Q: What is the target?

A: An aldolase from an unclassified Rhizobium, or possibly one domain of it. The site is a mostly helical surface mixing nonpolar and charged side chains. The complexes here are models, and every outcome is computed from them rather than measured.

Q: The target sequence is: MKNESGAETSEPFDSSPLNEIRARRNRLAGYWAGQKLNLSGDDLSAYVEDVHRSDFEIAGDADIIAKLIHDLEAKGITVSEEEMRKLLKSFHRQSLLDSHSTD

The starting minibinder, of 77 residues, is: QSRAYFERLLQRALRLAQEERENTDDEELREAYREIAIIARDALATATDRDSYRYYIDLIYDTADDNGLASFRRALQ

Predicted structure:
Amino acid sequence: MKNESGAETSEPFDSSPLNEIRARRNRLAGYWAGQKLNLSGDDLSAYVEDVHRSDFEIAGDADIIAKLIHDLEAKGITVSEEEMRKLLKSFHRQSLLDSHSTD
Amino acid sequence: QSRAYFERLLQRALRLAQEERENTDDEELREAYREIAIIARDALATATDRDSYRYYIDLIYDTADDNGLASFRRALQ
Repeated sequence: MKNESGAETSEPFDSSPLNEIRARRNRLAGYWAGQKLNLSGDDLSAYVEDVHRSDFEIAGDADIIAKLIHDLEAKGITVSEEEMRKLLKSFHRQSLLDSHSTD
Repeated sequence: QSRAYFERLLQRALRLAQEERENTDDEELREAYREIAIIARDALATATDRDSYRYYIDLIYDTADDNGLASFRRALQ
């Protein structure tokens, strides 16, 4: 039995600046982790999108952090939750700066 | 702490960062203050609940700490 109706939730992504900034942050994090996992080309691109999709909580980062820590652990790379939150904050700053490069 | 408290704190952070940026010639410090101003401005435009306000406030504090902006940090409290 397949559960395909869950993908049609009523939560469309708006083109708001916050959603774009958060999406870019998630992709920066996915790119960073994917390189640690020795992914390249289409495999890296697919992983980056998979990381972005793990971020479904509006206010929290718990799901994306858990995925990143789990994936890196599988390759023998240990990053604590505290360190991962700091990394995500740095990627968020980079995403914000990219959005305001003409300021 | 109330929404109004967080909004006033973010508005204060924005003003202080802009003022401090105008008062320094150090390009690394100017960039750090520019970053804080961007974060505060986006937070004021987009934060909707206590957790998102705290996230942005923490991001401002981390940016200040990472760049050694102790006087800014103290003036903001």

How do they meet?

A: The binder's second helix lies against target Arg93, Leu96, Leu97 and His100. Its third helix meets target Lys89, His92 and Arg93.

Q: The first changes to the binder are Arg34Gln, Glu35Arg and Thr63Val. Arg34 hydrogen-bonds to the backbone of target His100, Glu35 rests on target Leu97, and Thr63 hydrogen-bonds to target Arg93. Would this design bind more weakly than the start, or more strongly?

A: More weakly, the prediction says, with no reliable placement on the target. A positive charge near target Arg93 may be unwelcome, but the changes cannot be separated.

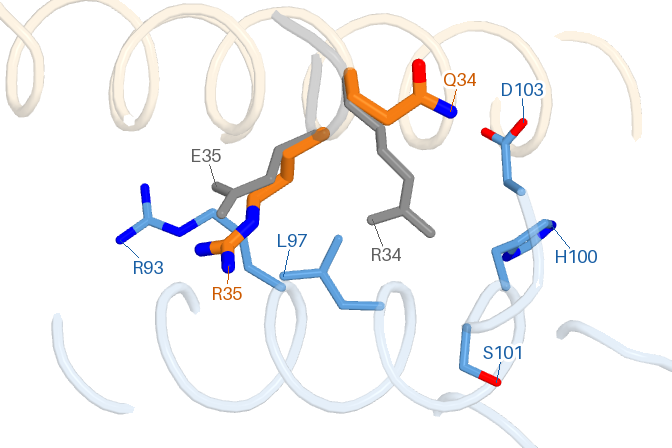
Arg34Gln and Glu35Arg overlaid on the earlier pose near target Arg93, Leu97 and His100, with old side chains gray, new ones orange and target residues blue. Only one of the repeated predictions is pictured each time, with dashes for its possible hydrogen bonds; a bond that most other predictions lack is treated as absent in the text.

Q: Next come Ile38Leu, Asp42Trp and Thr63Val. Ile38 touches target Leu96 and His100, Asp42 touches Leu96, and Thr63 has its bond to Arg93. Do they cost any binding?

A: No, a large gain is predicted, and all three carry forward. Leu38 adds target Leu97, Trp42 spans target Ile21, Leu96 and His100, and Val63 rests on Arg93 without a hydrogen bond. Binder Glu35 also gains a salt bridge to Arg93. Fuller coverage of nonpolar surface plausibly helps, though no single change can take the credit.

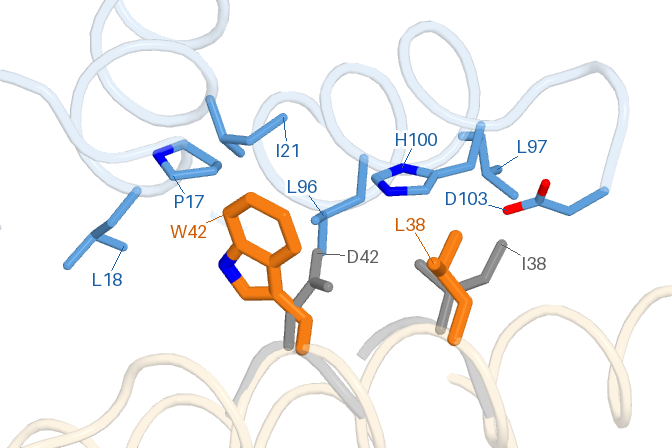
Asp42Trp and Ile38Leu with target Ile21, Leu96, Leu97 and His100.

Q: What about Asp51Gln, Tyr55Asn and Asp62Tyr, on the third helix? Asp51 has no lasting contact, Tyr55 leans on target Lys89 and hydrogen-bonds to His92, and Asp62 pairs with Lys89. Better, worse or the same as the best design so far?

A: Far worse in the model, which finds no convincing pose. Removing both an aromatic ring and a salt bridge probably leaves this helix poorly anchored.

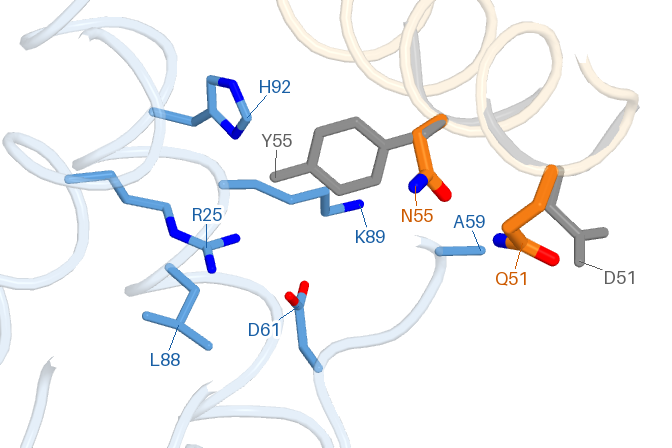
Tyr55Asn and Asp51Gln overlaid on the earlier pose near target Arg25, Lys89 and His92.

Q: Take Arg34Lys, Glu35Asn and Tyr55Gln. Arg34 holds target His100 and Asp103, Glu35 pairs with target Arg93, and Tyr55 meets target Lys89 and His92. Weaker or stronger?

A: Much weaker, most likely, and the docking is uncertain. Asparagine lacks the charge for a salt bridge and glutamine lacks tyrosine's broad ring, so both helices may lose their grip.

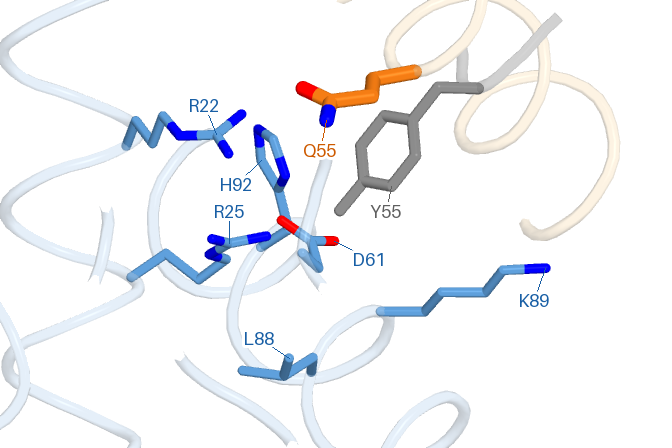
Tyr55Gln with target Arg25, Lys89 and His92.

Q: Do Glu35Ile, Leu38Tyr and Val63Thr cost anything? Glu35 and Val63 both contact target Arg93, while Leu38 sits on target Leu96, Leu97 and His100.

A: Yes, a large loss is expected, with no dependable pose. Threonine merely restores the starting residue, so the missing charge at 35 and the extra bulk at 38 are the likelier suspects.

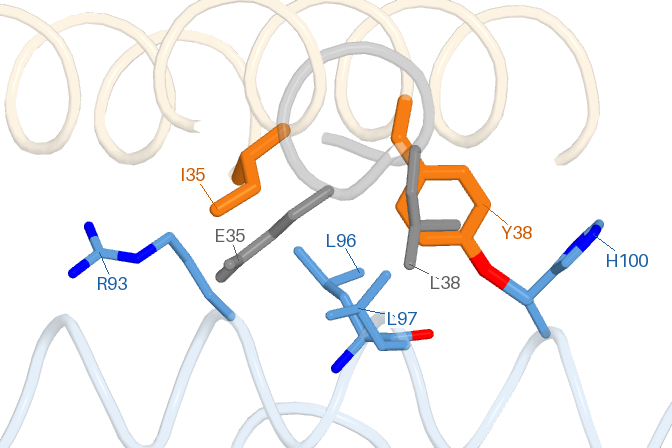
Leu38Tyr and Glu35Ile with target Arg93, Leu96, Leu97 and His100.

Q: Now Trp42Tyr, Asp49Ile and Asp66Gln. Trp42 covers target Ile21, Leu96 and His100, Asp49 lies in a loop without steady contact, and Asp66 pairs with target Arg93. Better, worse or the same?

A: About the same by prediction, so none is kept. The binder shifts: Tyr42 touches target Leu18, Ile21 and Leu96 and hydrogen-bonds to Leu18's backbone, while Gln66 hydrogen-bonds to Arg93. Binder Thr46 reaches Leu18, but binder Asp62 loses Lys89, and binder Arg50 nears the like-charged target Arg22. Gains and losses seem to cancel.

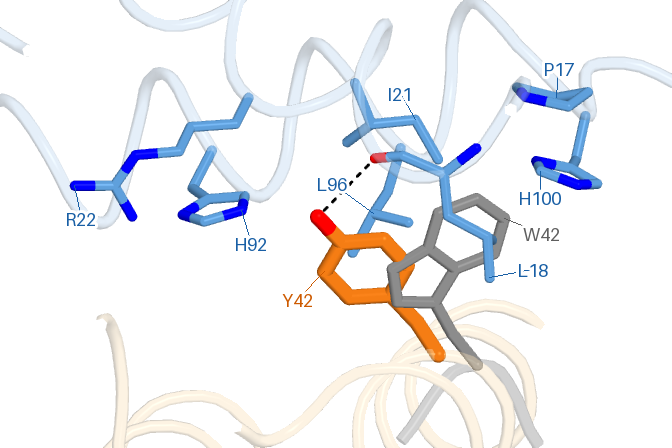
Trp42Tyr with target Leu18, Ile21, Leu96 and His100.

Q: Glu35Leu alone replaces the glutamate that pairs with target Arg93 and rests on Leu97. Would binding be weaker or stronger?

A: Far weaker, as computed, and the binder has no well-defined position. Leucine could offer nonpolar contact but no charge, which suggests the salt bridge is what matters here.

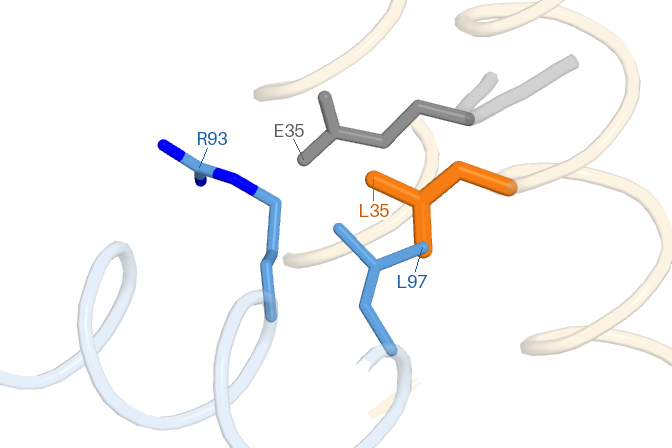
Glu35Leu with target Arg93 and Leu97.

Q: Consider Thr46Val, Thr48Tyr and Val63Trp. Thr46 grazes target Phe13, Thr48 rests on it from a loop, and Val63 touches target Arg93. Is there a cost?

A: Yes, a heavy predicted one, with no trustworthy pose. Two large rings replacing small side chains may crowd the interface, though the contacts cannot show which change is responsible.

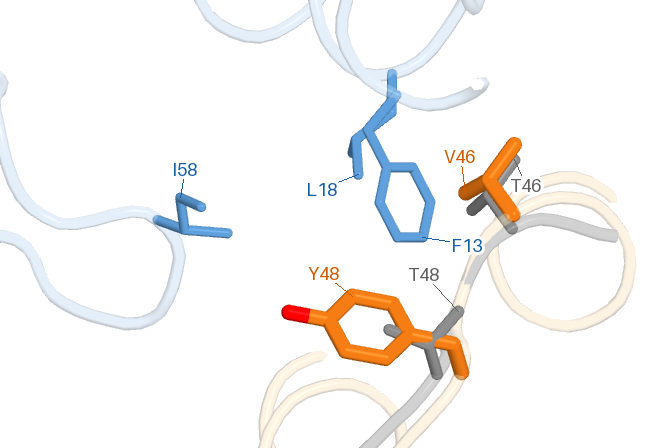
Thr48Tyr and Thr46Val overlaid on the earlier pose near target Phe13, Leu18 and Ile58.

Q: Trp42Glu replaces the ring lying on target Ile21, Leu96 and His100. Is that better, worse or the same?

A: Better, according to the model, and it is kept. Glu42 lies against target Leu18, Ile21 and His92 and hydrogen-bonds to His92. Binder Ile39, Thr46 and Tyr56 gain target Leu96, Leu18 and His92 respectively, while binder Leu38 leaves Leu97. Glutamate, one carbon longer than the original aspartate, seems able to reach the histidine while letting its neighbours settle closer.

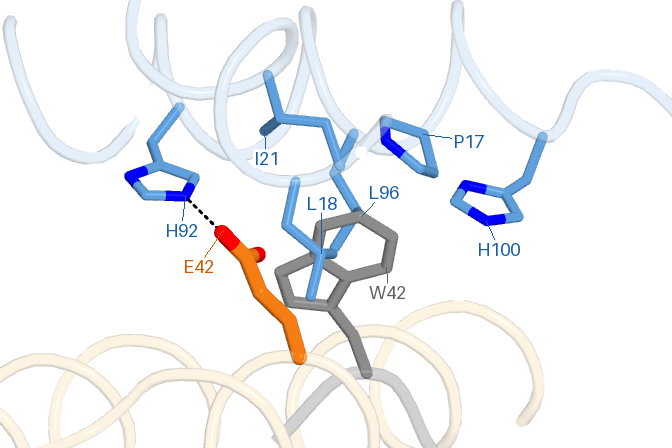
Trp42Glu with target Leu18, Ile21, His92 and Leu96.

Q: Asp66Asn alters the third helix's salt bridge to target Arg93. Weaker or stronger than the best design so far?

A: Much weaker, most likely. Asn66 only brushes Arg93, and binder Glu42 loses target Ile21. The shape is nearly unchanged, which points to the lost charge. The longer glutamine may have been tolerated earlier because it could still hydrogen-bond, although it came with other changes.

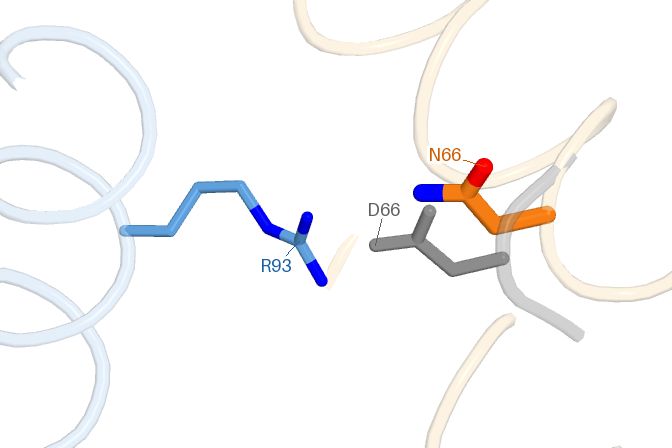
Asp66Asn with target Arg93.

Q: Do Arg21Tyr, Tyr55Phe and Asp58Trp cost binding? The binder's Arg21, on its first helix, skims target Asp103, and Asp58 skims target Lys89. Tyr55 now hydrogen-bonds to target Arg25 and His92.

A: Yes, the predicted loss is large, and no clear pose emerges. Phenylalanine lacks the hydroxyl for those bonds, but the two added rings could also be responsible.

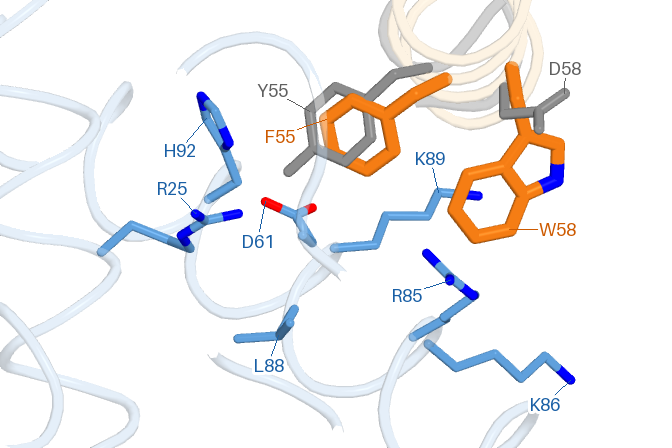
Tyr55Phe and Asp58Trp with target Arg25, Lys89 and His92.

Q: How do Leu38Trp, Ile39Glu and Val63Ala compare? Leu38 and Ile39 share target Leu96, Leu38 also touches His100, and Val63 meets target Arg93.

A: Far worse in the prediction, with no credible placement. The design puts bulk and a charge beside a leucine and trims the contact with Arg93, and any of these could hurt.

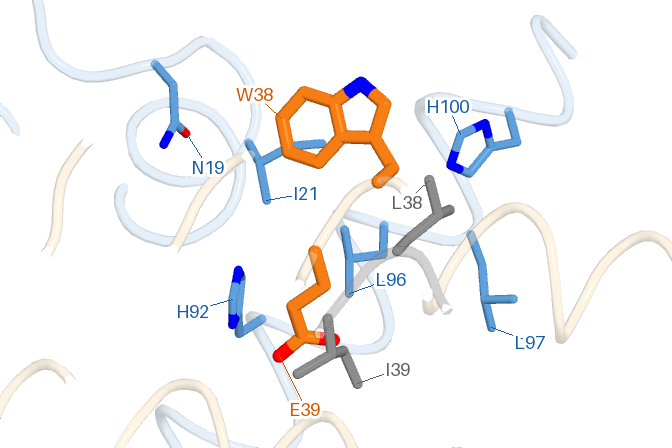
Leu38Trp and Ile39Glu with target His92, Leu96 and His100.

Q: Arg34Lys keeps the positive charge at the position that hydrogen-bonds to target His100's backbone and touches Asp103. Weaker or stronger?

A: Weaker, by the model's estimate. Lys34 keeps both contacts, so they do not explain the drop. Arginine's broad, flat tip may simply fit better.

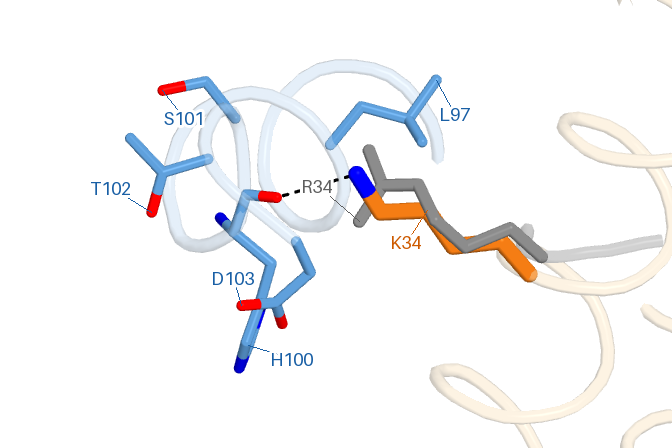
Arg34Lys with target His100 and Asp103.

Q: Does Glu42Gln cost anything? Glu42 lies on target Leu18, Ile21 and His92 and hydrogen-bonds to the histidine.

A: Yes, much of the predicted binding is lost. Gln42 keeps the hydrogen bond but loses the packing. That bond alone appears insufficient, and the carboxylate may be what seats a side chain of this shape.

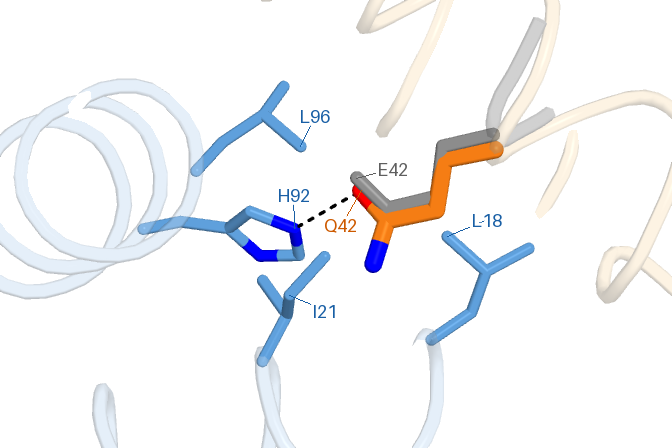
Glu42Gln with target Leu18, Ile21 and His92.

Q: Ala43Gly removes a methyl group on the second helix that has no steady target contact. Better, worse or the same?

A: Better, as modelled, and it carries forward. Gly43 makes no lasting contact either, and binder Glu35 stops packing against target Arg93 while keeping the salt bridge. The contacts do not explain the gain, and glycine usually destabilizes helices.

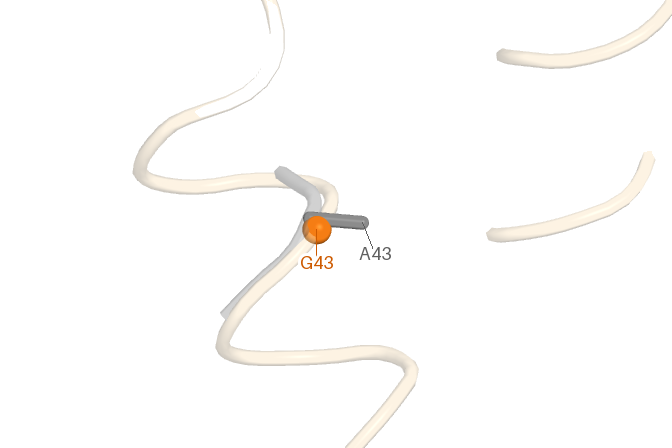
Ala43Gly, with no target residue near enough to draw.

Q: Then Arg34Leu, Glu35Tyr and Val63Trp. Arg34 holds target His100 and Asp103, Glu35 meets target Arg93 and Leu97, and Val63 rests on Arg93. Weaker or stronger than the best design so far?

A: Weaker, most likely. Leu34 touches His100, Tyr35 covers target Leu96 and Leu97, and Trp63 covers Arg93 and Leu96. The binder shifts, gaining target Asn19, Ile58 and Ala59 but losing Leu18 and Tyr55's hydrogen bond to target His92. The added packing apparently cannot repay the lost polar bonds, including those at 34 and 35.

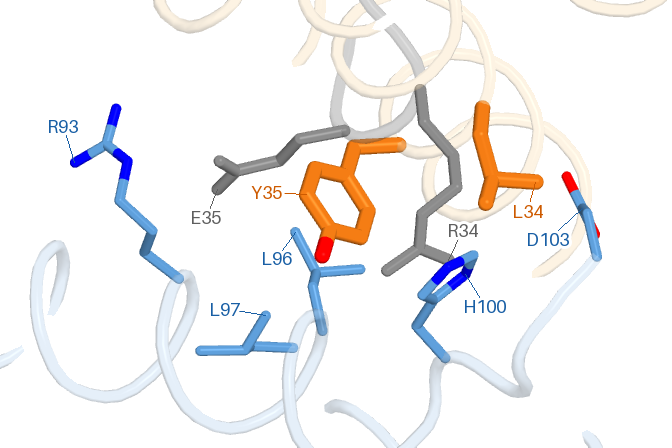
Glu35Tyr and Arg34Leu with target Arg93, Leu96, Leu97 and His100.

Q: Does Leu38Tyr, by itself, cost binding? Leu38 sits on target Leu96 and His100.

A: Yes, a large loss is predicted. Tyr38 touches only His100, the pose moves, and binder Arg34 loses its backbone hydrogen bond. The ring seems too large for this spot, consistent with the earlier designs carrying tyrosine or tryptophan here.

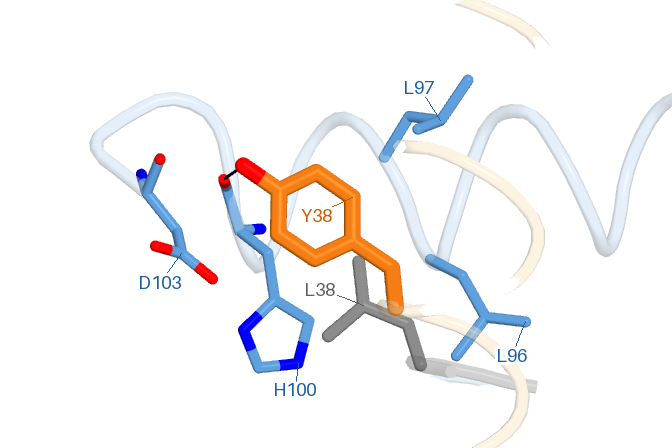
Leu38Tyr with target Leu96, Leu97 and His100.

Q: Which design is best overall?

A: The one carrying Ile38Leu, Asp42Glu, Ala43Gly and Thr63Val. It is predicted to bind far better than the start, and its interface is modelled with confidence.

Its sequence is: QSRAYFERLLQRALRLAQEERENTDDEELREAYREIALIAREGLATATDRDSYRYYIDLIYDVADDNGLASFRRALQ

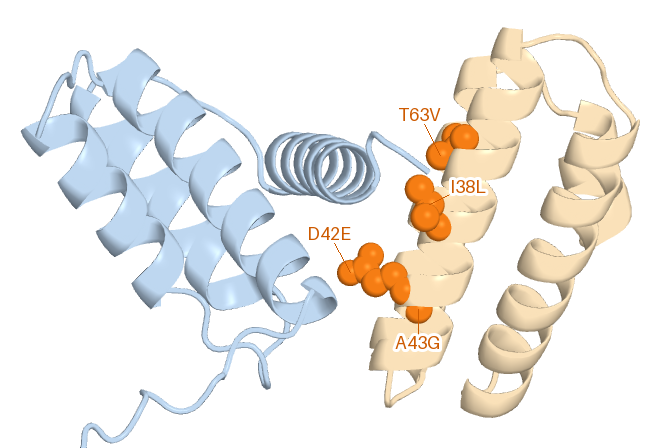
The whole final complex, with the target pale blue, the binder pale orange and side chains that differ from the start as orange spheres.

Q: What does this target want from a binder?

A: The predictions favor acids facing its positive residues: binder Glu35 and Asp66 at target Arg93 and, less directly tested, binder Asp62 at target Lys89. They favor Glu42 beside target Leu18, Ile21 and His92, and Arg34 at the backbone of target His100. Binder Tyr55, bonded to target Arg25 and His92, also looks worth keeping, though it is never changed alone.

Between these polar anchors, they favor modest nonpolar side chains: binder Leu38 and Ile39 on target Leu96, and binder Val63 on target Arg93. Glycine at binder position 43 helps for unclear reasons. They disfavor aromatic bulk at 38, leucine at 35, and even the close substitutes lysine at 34, glutamine at 42 and asparagine at 66.